# Side-chain swaps in an antibody Fv against the UvrC GIY-YIG domain

The target is the GIY-YIG domain of UvrABC system protein C from Anaplasma phagocytophilum, a nuclease of nucleotide excision repair. The site spans a loop and the helix that follows it, neighbouring strands, a cluster of basic side chains and the end of the domain.

Target sequence: SVPGVYKMFGTEDRLLYVGKAKDLKKRLSSYLSINRMSVNVYTMVKQIVRLEITVTENETEALLLEAKLIKSLKPKYNI

The binder is an antibody Fv with a heavy chain (HC) and a light chain (LC).

Starting design: VH: QVQLVQSGAEVKKPGSSVKVSCKASGGTFNSYILSWVRQAPGQGLEWMGGINLFNGVRNYAQKFQGRVTITADESTSTAYMELSSLRSEDTAVYYCARDNDAPFSYSFEYWGRGTLVTVSS VL: DIQMTQSPSTLSASVGDRVTITCRASEGDDNDLAWYQQKPGKAPKLLIYKDTSLQSGVPSRFSGSRSGTEFTLTISSLQPDDFATYYCQQEEDGTYTFGGGTKVEIK

Folding the sequences together gives this model.
């Protein structure tokens, strides 16, 4: 299990979403669960063509990096 | 604007059932997850179950499995929660709640005003 | 199922105080947490989702944080409108759990 931040990209390098997780693999795979798949999630997930992952030293660094990236990059689906 | 309008207060006898409705307006009915949360007098919030209106999947809290049935009618944009084998402990305000517009939020942004169900002999 | 322990159950404070409310989840939990405010006779109001994201229309004096399985809601300077009961909530694979609640009362 590794903490970090992930970026979800659509076509033409459009940044869709930035998120954080304590366990990046577990968090990303959970987004495909039928129990959690609302239309907002489905609409975003079907657009994804690339993921970027940044591993951090700990959960606190992941949280801070996530906040910084959301503020500076203003991803389409981070409200 | 999203609004959730619930049916009126009910008084029920032990052993009977109650069916509470929640009519949704504003937004697309089949776009979100709708849950039922209850609160007994002076007590905390207790999630009972929900229905994913996009794909039809239902989930129930273990405590209520077998007694609660959650359904929806797309044509009227209305969800229902039916609780059977009522006991006095089921006296509570029953809320419907809709998930947050933000993806991956897993929280309830919109709430009905609640429906008081009183179970007494 | 997720187990949530919310503390304290009741908290007395004065206007202007910094107030901190804690929820603790079971070990190994990577699930995000939401915070709600509820006043008597009213439905709960979402304050914070995804541990730290402030819901639209919620005053900036409210903030959330996380360290491991410990989550906090902080009110930086308590206002008269903030005397209410607060609940945390998590979701795991389609099922939801609320904490027991914290009543914030005037001292």
């Amino acid at each position: 299990s590794v903490p970090g931040v992930y970026k979800m990209f659509g076509t033409e390098d459009r940044l869709l979403y930035v998120g954080k997780a304590k366990d990046l693999k577990k968090r990303l795979s959970s987004y495909l669960s039928i129990n959690r798949m609302s239309v907002n999630v489905y609409t975003m997930v079907k657009q994804i063509v690339r993921l970027e992952i940044t591993v951090t030293e700990n959960e606190t660094e992941a949280l801070l990096l996530e906040a910084k990236l959301i503020k500076s990059l203003k991803p389409k689906y981070n409200i | 604007q999203v609004q959730l309008v619930q049916s009126g207060a009910e008084v029920k006898k032990p052993g009977s059932s109650v069916k509470v409705s929640c009519k949704a307006s504003g937004g697309t009915f089949n776009s979100y997850i709708l849950s039922w949360v209850r609160q007994a007098p002076g007590q905390g919030l207790e999630w009972m179950g929900g229905i994913n209106l996009f794909n039809g999947v239902r989930n129930y809290a273990q405590k209520f499995q077998g007694r609660v049935t959650i359904t929806a009618d797309e044509s009227t944009s209305t969800a229902y929660m039916e609780l059977s084998s009522l006991r006095s402990e089921d006296t509570a305000v029953y809320y419907c709640a809709r998930d947050n517009d933000a993806p991956f939020s897993y929280s309830f942004e919109y709430w009905g005003r609640g429906t008081l169900v009183t179970v007494s002999s | 199922d997720i187990q949530m322990t919310q503390s304290p159950s009741t908290l007395s404070a004065s206007v202007g105080d910094r107030v901190t409310i804690t929820c603790r989840a079971s070990e190994g939990d990577d699930n995000d947490l939401a915070w709600y405010q509820q006043k008597p006779g009213k439905a709960p109001k979402l304050l914070i989702y995804k541990d730290t994201s402030l819901q639209s229309g919620v005053p900036s004096r409210f903030s959330g944080s996380r360290s491991g399985t410990e989550f906090t809601l902080t009110i930086s300077s308590l206002q008269p409108d903030d005397f209410a009961t607060y609940y945390c909530q998590q979701e795991e694979d389609g099922t939801y759990t609320f904490g027991g609640g914290t009543k914030v009362e005037i001292k």

All structures and binding changes here are predictions of a computational model, and none is measured. Numbering runs sequentially along each chain and follows no antibody scheme. Binder residues carry HC or LC, and all others belong to the target. Each trial makes one swap in the parent, the best design up to that point.

## Trial 1: HC Ala102Arg

HC Ala102Arg, in CDR-H3, is predicted to strengthen binding. The alanine simply rests against target Ile79. Arginine keeps that packing and adds a hydrogen bond to the Ile79 backbone, plausibly because its long side chain can lie along a nonpolar neighbour while offering donors at its tip. Elsewhere, HC Tyr106 gains a hydrogen bond to the Arg36 backbone, and the LC Asp93 backbone gains one to Asn35. This design becomes the parent.

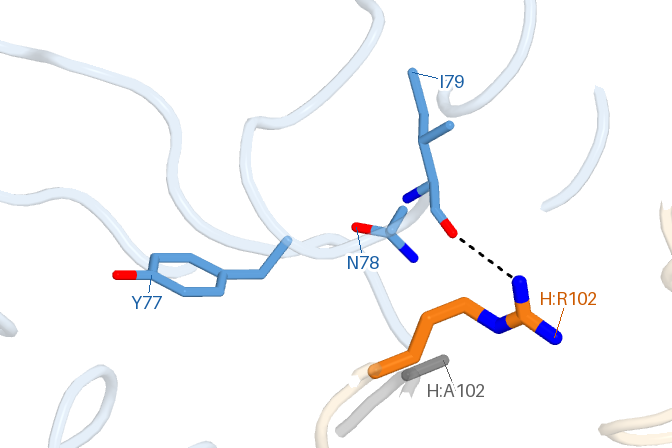
HC Ala102Arg beside target Tyr77, Asn78 and Ile79, with the old side chain in gray, the new one in orange and target residues in blue. Throughout, dashed lines are the polar contacts of just the one model drawn; the text goes by what most predictions agree on, which may be fewer bonds.

## Trial 2: HC Asp101Asn

With HC Asp101Asn, also in CDR-H3, predicted affinity is about the same. Both residues hydrogen-bond to target Asn40 through their own backbone, which may be why removing the charge matters little. Backbone hydrogen bonds from LC Gly28 to Lys22 and from LC Asp93 to Asn35 disappear without evident cost. The parent keeps its aspartate.

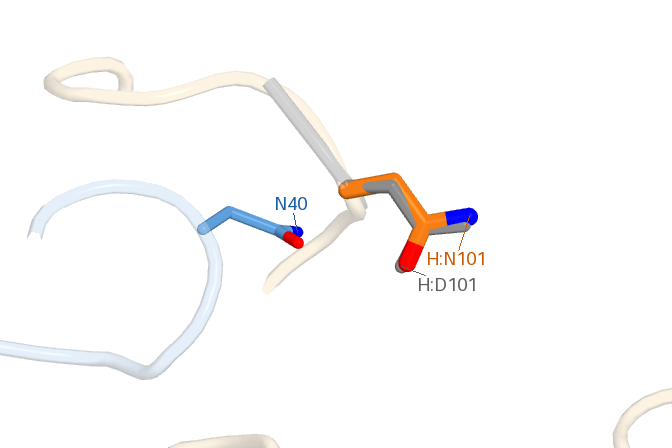
HC Asp101Asn next to target Asn40.

## Trial 3: HC Phe54Tyr

The calculation is indifferent to HC Phe54Tyr in CDR-H2. Either ring lies against target Met37, Ser38, Val39 and Tyr42, where the loop runs into the helix. The added hydroxyl finds no hydrogen-bond partner on the target, so the shared ring appears to do the work. Phenylalanine stays.

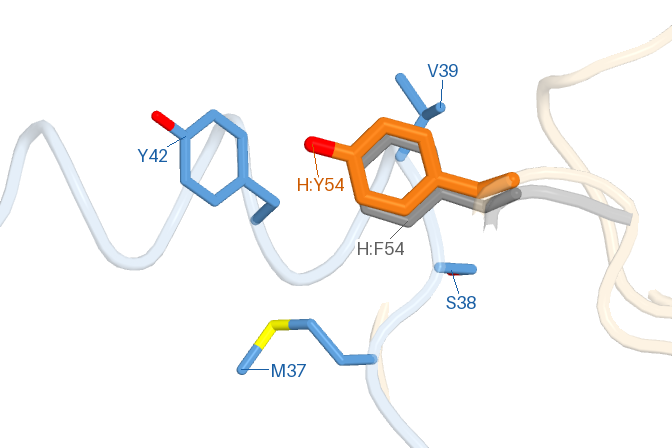
HC Phe54Tyr against target Met37, Ser38, Val39 and Tyr42.

## Trial 4: HC Phe104Tyr

HC Phe104Tyr, in CDR-H3, is predicted to weaken binding. The phenylalanine sits among target Met8, Tyr17, Tyr31, Val41 and Met44, a largely nonpolar pocket. Tyrosine keeps only Tyr31 from that set, and instead packs against and hydrogen-bonds to Arg27 and Arg36. The backbone hydrogen bond between HC Ser31 and Val39 also goes, along with the packing of HC Pro103 on Val41 and LC Thr52 on Leu63.

The likely reading is that the pocket accommodates a hydroxyl poorly, and the new polar contacts do not repay the lost burial. The swap is dropped.

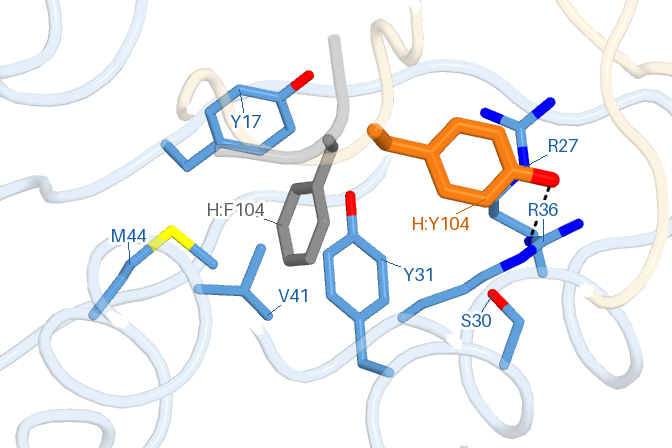
HC Phe104Tyr among target Tyr17, Arg27, Ser30, Tyr31, Arg36, Val41 and Met44.

## Trial 5: LC Glu91Gln

Predicted affinity is lower with LC Glu91Gln in CDR-L3. Glutamate forms a salt bridge with target Arg36, whereas glutamine, similar in size but neutral, makes no lasting contact with the target. LC Tyr96 picks up a hydrogen bond to Arg36, but the heavy chain loosens along the same loop: HC Phe54 leaves Met37, HC Val57 leaves Ile34, and HC Asn59 loses its hydrogen bond to Asn35. The charge pair may therefore help hold the whole loop against the antibody. Glutamate is retained.

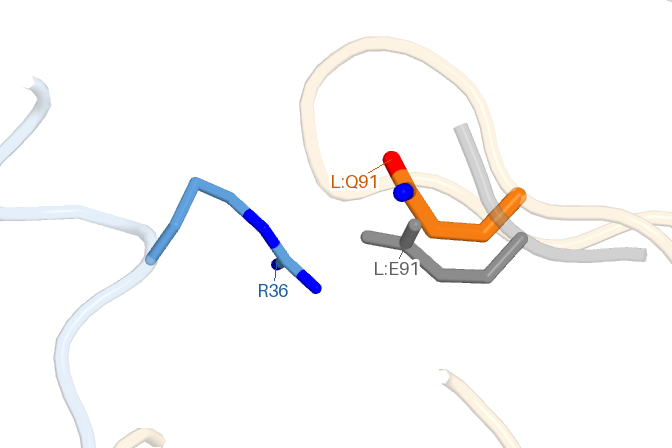
LC Glu91Gln beside target Arg36.

## Trial 6: HC Tyr106Met

The calculation disfavors HC Tyr106Met in CDR-H3. Tyrosine both packs against target Arg36 and hydrogen-bonds to its backbone. Methionine preserves the packing but has no donor for that bond, and HC Phe104 also loses touch with Met8. A flexible chain seems a poor substitute for a broad ring with a polar tip, and the parent is unchanged.

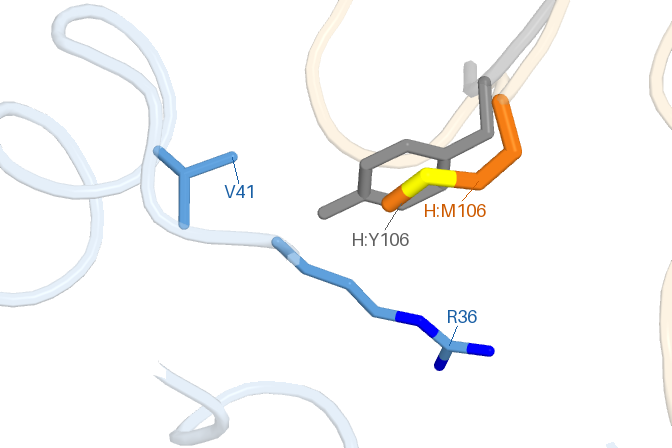
HC Tyr106Met near target Arg36 and Val41.

## Trial 7: HC Ser31Gly

HC Ser31Gly, in CDR-H1, is favored by the calculation. Serine packs against target Val39 and shares a backbone-to-backbone hydrogen bond with it. Glycine gives up the packing and keeps the bond. Next door, HC Tyr32 now packs on Asn40, and HC Tyr106 gains contact with target Tyr31, while HC Arg102 loses its packing on Ile79 and HC Tyr106 its bond to the Arg36 backbone.

Removing the side chain may let CDR-H1 settle more comfortably against the helix, though such mixed changes leave the cause uncertain. Glycine joins HC Arg102 in the new parent.

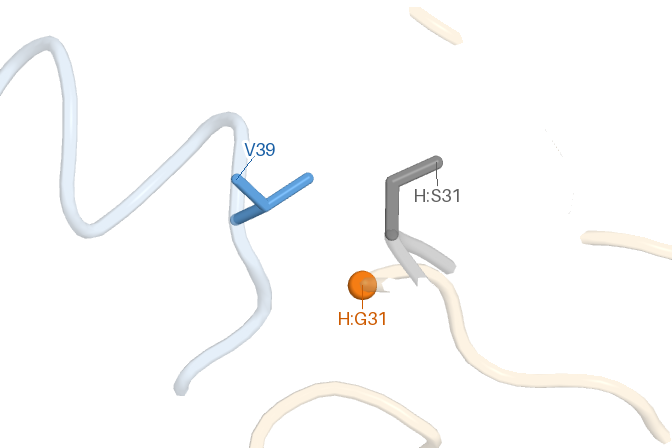
HC Ser31Gly next to target Val39.

## Trial 8: HC Val57Thr

HC Val57Thr in CDR-H2 leaves predicted binding essentially unchanged. Valine packs against target Ile34, while the similarly shaped but more polar threonine only grazes Ile34 and Asn35. HC Asn55 takes up packing on Ile34, which may offset the loss. The swap is not carried forward.

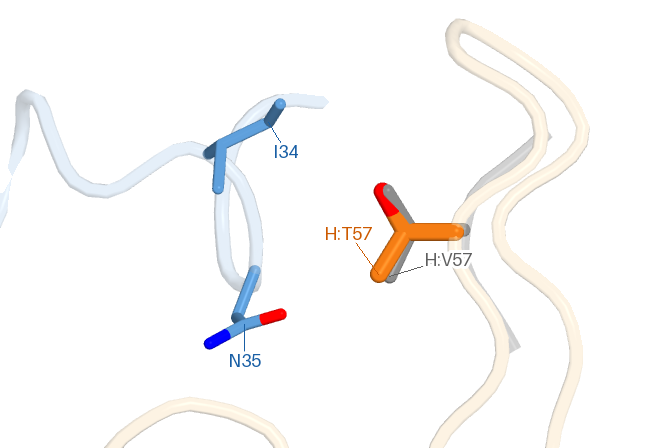
HC Val57Thr beside target Ile34 and Asn35.

## Trial 9: LC Gly94Asn

LC Gly94Asn in CDR-L3 lowers predicted affinity. Glycine hardly reaches target Asn35, whereas asparagine packs against both Asn35 and Arg36, and HC Asn52 gains a hydrogen bond to the Asn35 backbone. In exchange, HC Val57 comes off Ile34, HC Asn59 loses its bond to Asn35, and LC Glu91 no longer packs on Arg36. The added bulk probably nudges the target loop away from partners that already suit it. Glycine stays.

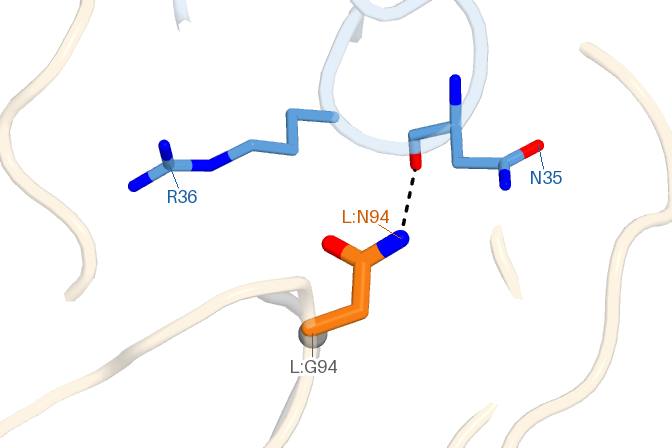
LC Gly94Asn against target Asn35 and Arg36.

## Trial 10: LC Glu92Asp

Predicted affinity holds level with LC Glu92Asp in CDR-L3. Both acids sit at the fringe of target Arg36 without forming a salt bridge, so shortening the side chain has little to disturb. The parent keeps glutamate.

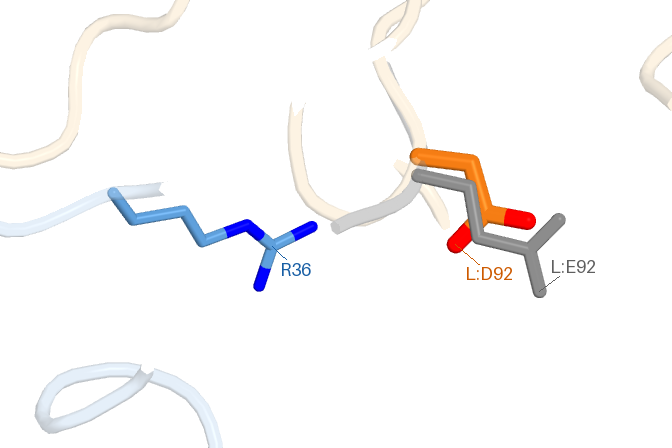
LC Glu92Asp near target Arg36.

## Trial 11: LC Gly28Asn

LC Gly28Asn, in CDR-L1, is neutral in the calculation. Glycine makes only glancing contact with target Lys22, and asparagine hydrogen-bonds to it through its own backbone, a bond that needs no particular side chain. HC Arg102 also regains its packing and hydrogen bond at Ile79. The contacts do not explain why these additions bring no predicted benefit, and the swap is set aside.

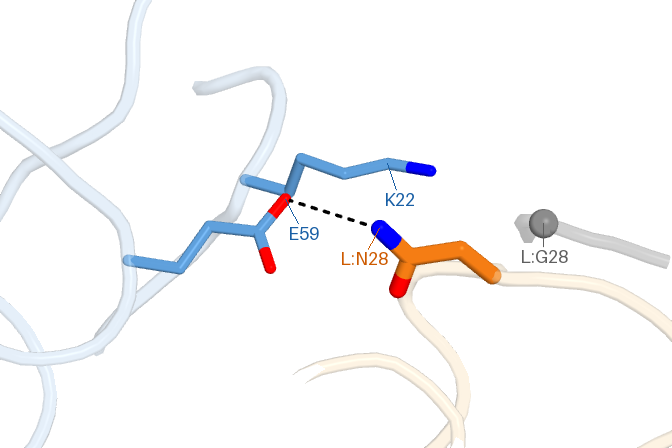
LC Gly28Asn with target Lys22 and Glu59.

## Trial 12: HC Tyr106His

HC Tyr106His is predicted to weaken binding sharply. In this parent the CDR-H3 tyrosine packs against target Tyr31 and Arg36, but the smaller, more polar histidine loses Tyr31 and scarcely meets Arg36. HC Tyr32 also comes away from Val39 and Asn40, and HC Phe54 from Met37. New contacts appear, with HC Asn52 bonding to the Asn35 backbone, HC Asp101 packing on Asn40 and the HC Pro103 backbone bonding to Tyr17, but they evidently do not compensate.

Together with the methionine result, this suggests that the position needs the reach and broad surface of tyrosine, which is kept.

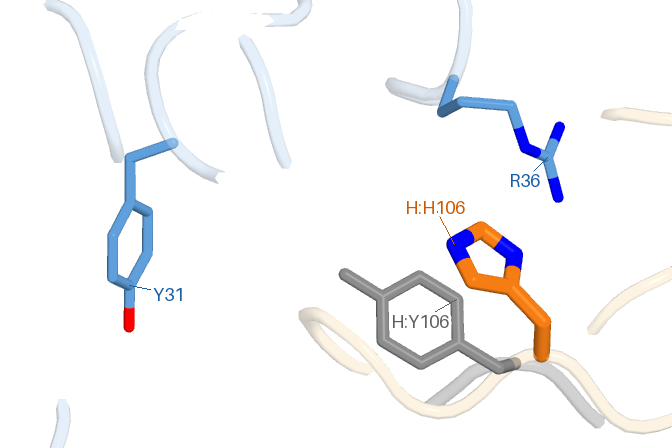
HC Tyr106His between target Tyr31 and Arg36.

## Trial 13: LC Thr52Ser

The calculation sees little difference with LC Thr52Ser in CDR-L2. Threonine only brushes target Leu63 in this parent, and serine does likewise, so the missing methyl group probably buries little surface. Threonine remains.

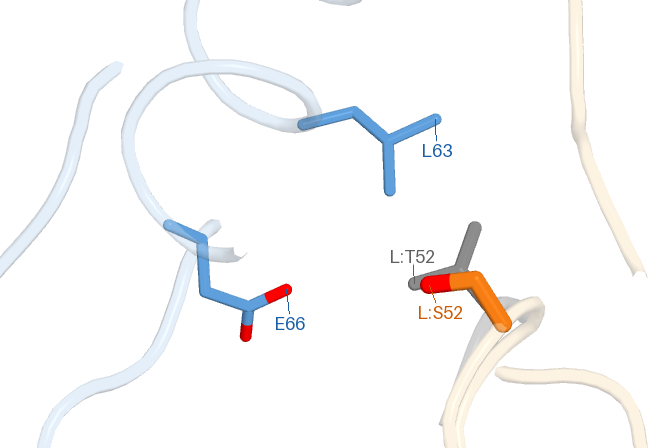
LC Thr52Ser near target Leu63 and Glu66.

## Trial 14: HC Asp99Ile

Predicted affinity is higher with HC Asp99Ile in CDR-H3. Neither residue does more than skim target Ser38, so direct contact does not account for the gain. Around it, HC Arg102 packs on Ile79 again and HC Tyr106 recovers its bond to the Arg36 backbone. The backbone bond from HC Asn100 to Asn40 is lost, as is the packing of HC Tyr106 on target Tyr31 and LC Glu91 on Arg36.

A branched nonpolar residue may shape CDR-H3 better, or spare the cost of partly burying a charge, but both ideas are conjecture. This design becomes the parent.

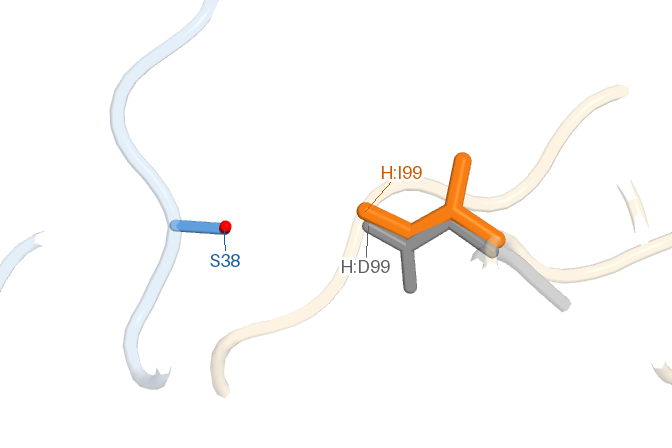
HC Asp99Ile near target Ser38.

## Trial 15: HC Leu53Pro

HC Leu53Pro, in CDR-H2, has no clear effect on predicted binding. Neither residue makes sustained contact with the target. HC Asn52 loses a hydrogen bond to the Ile34 backbone and LC Asp32 its salt bridge to Lys20, with no apparent penalty. Leucine is kept.

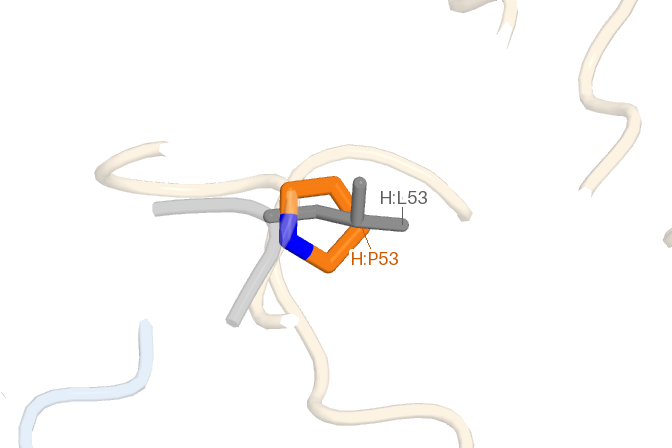
HC Leu53Pro, with no target residue close enough to be drawn.

## The resulting design

The best design combines HC Ala102Arg, HC Ser31Gly and HC Asp99Ile with the original light chain. Its predicted affinity is far higher than that of the start, although the modelled interface is only moderately confident. In that model HC Arg102 packs on Ile79 and bonds to Asn40 through its own backbone; its earlier bond to the Ile79 backbone is absent.

Final design: VH: QVQLVQSGAEVKKPGSSVKVSCKASGGTFNGYILSWVRQAPGQGLEWMGGINLFNGVRNYAQKFQGRVTITADESTSTAYMELSSLRSEDTAVYYCARINDRPFSYSFEYWGRGTLVTVSS VL: DIQMTQSPSTLSASVGDRVTITCRASEGDDNDLAWYQQKPGKAPKLLIYKDTSLQSGVPSRFSGSRSGTEFTLTISSLQPDDFATYYCQQEEDGTYTFGGGTKVEIK

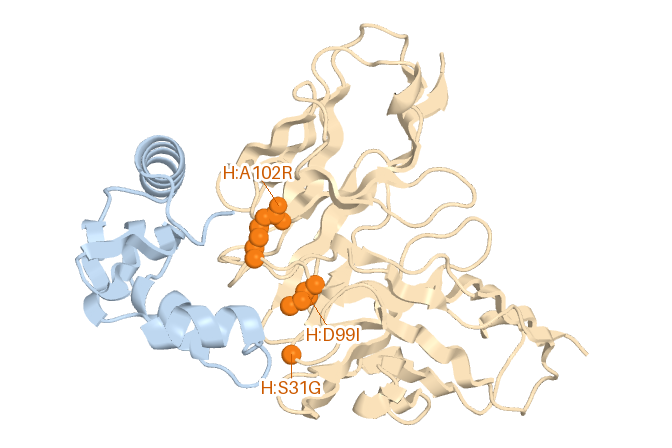
The whole final complex, with the target in pale blue, the binder in pale orange and side chains that differ from the start as orange spheres.

## What this target wants from a binder

The predictions favor a nonpolar core supplied by CDR-H3. HC Phe104 occupies the pocket of target Met8, Tyr17, Tyr31, Val41 and Met44, with HC Pro103 packed alongside. A second aromatic ring at HC 54 covers Met37 to Tyr42, and there either phenylalanine or tyrosine serves.

Target Arg36 is best met, among the residues tried, by tyrosine at HC 106 and a negative charge at LC 91. The rest of its loop is held by hydrogen bonds from HC Asn52, HC Asn55, HC Asn59 and LC Asp93, while LC Asp30, LC Asp32 and LC Asp51 form salt bridges with the basic patch of Lys20 and Arg27. These positions are not varied here, so their support comes from the modelled structure alone.

The calculation also prefers arginine at HC 102 beside Ile79, glycine at HC 31 where the backbone pairs with Val39, and isoleucine over aspartate at HC 99. Conservative swaps at the fringe change little. It argues against adding a hydroxyl at HC 104, replacing HC Tyr106 with methionine or histidine, neutralizing LC Glu91, or crowding the target loop at LC Gly94. New contacts made at the expense of the pocket or the established hold on that loop tend to lower predicted affinity.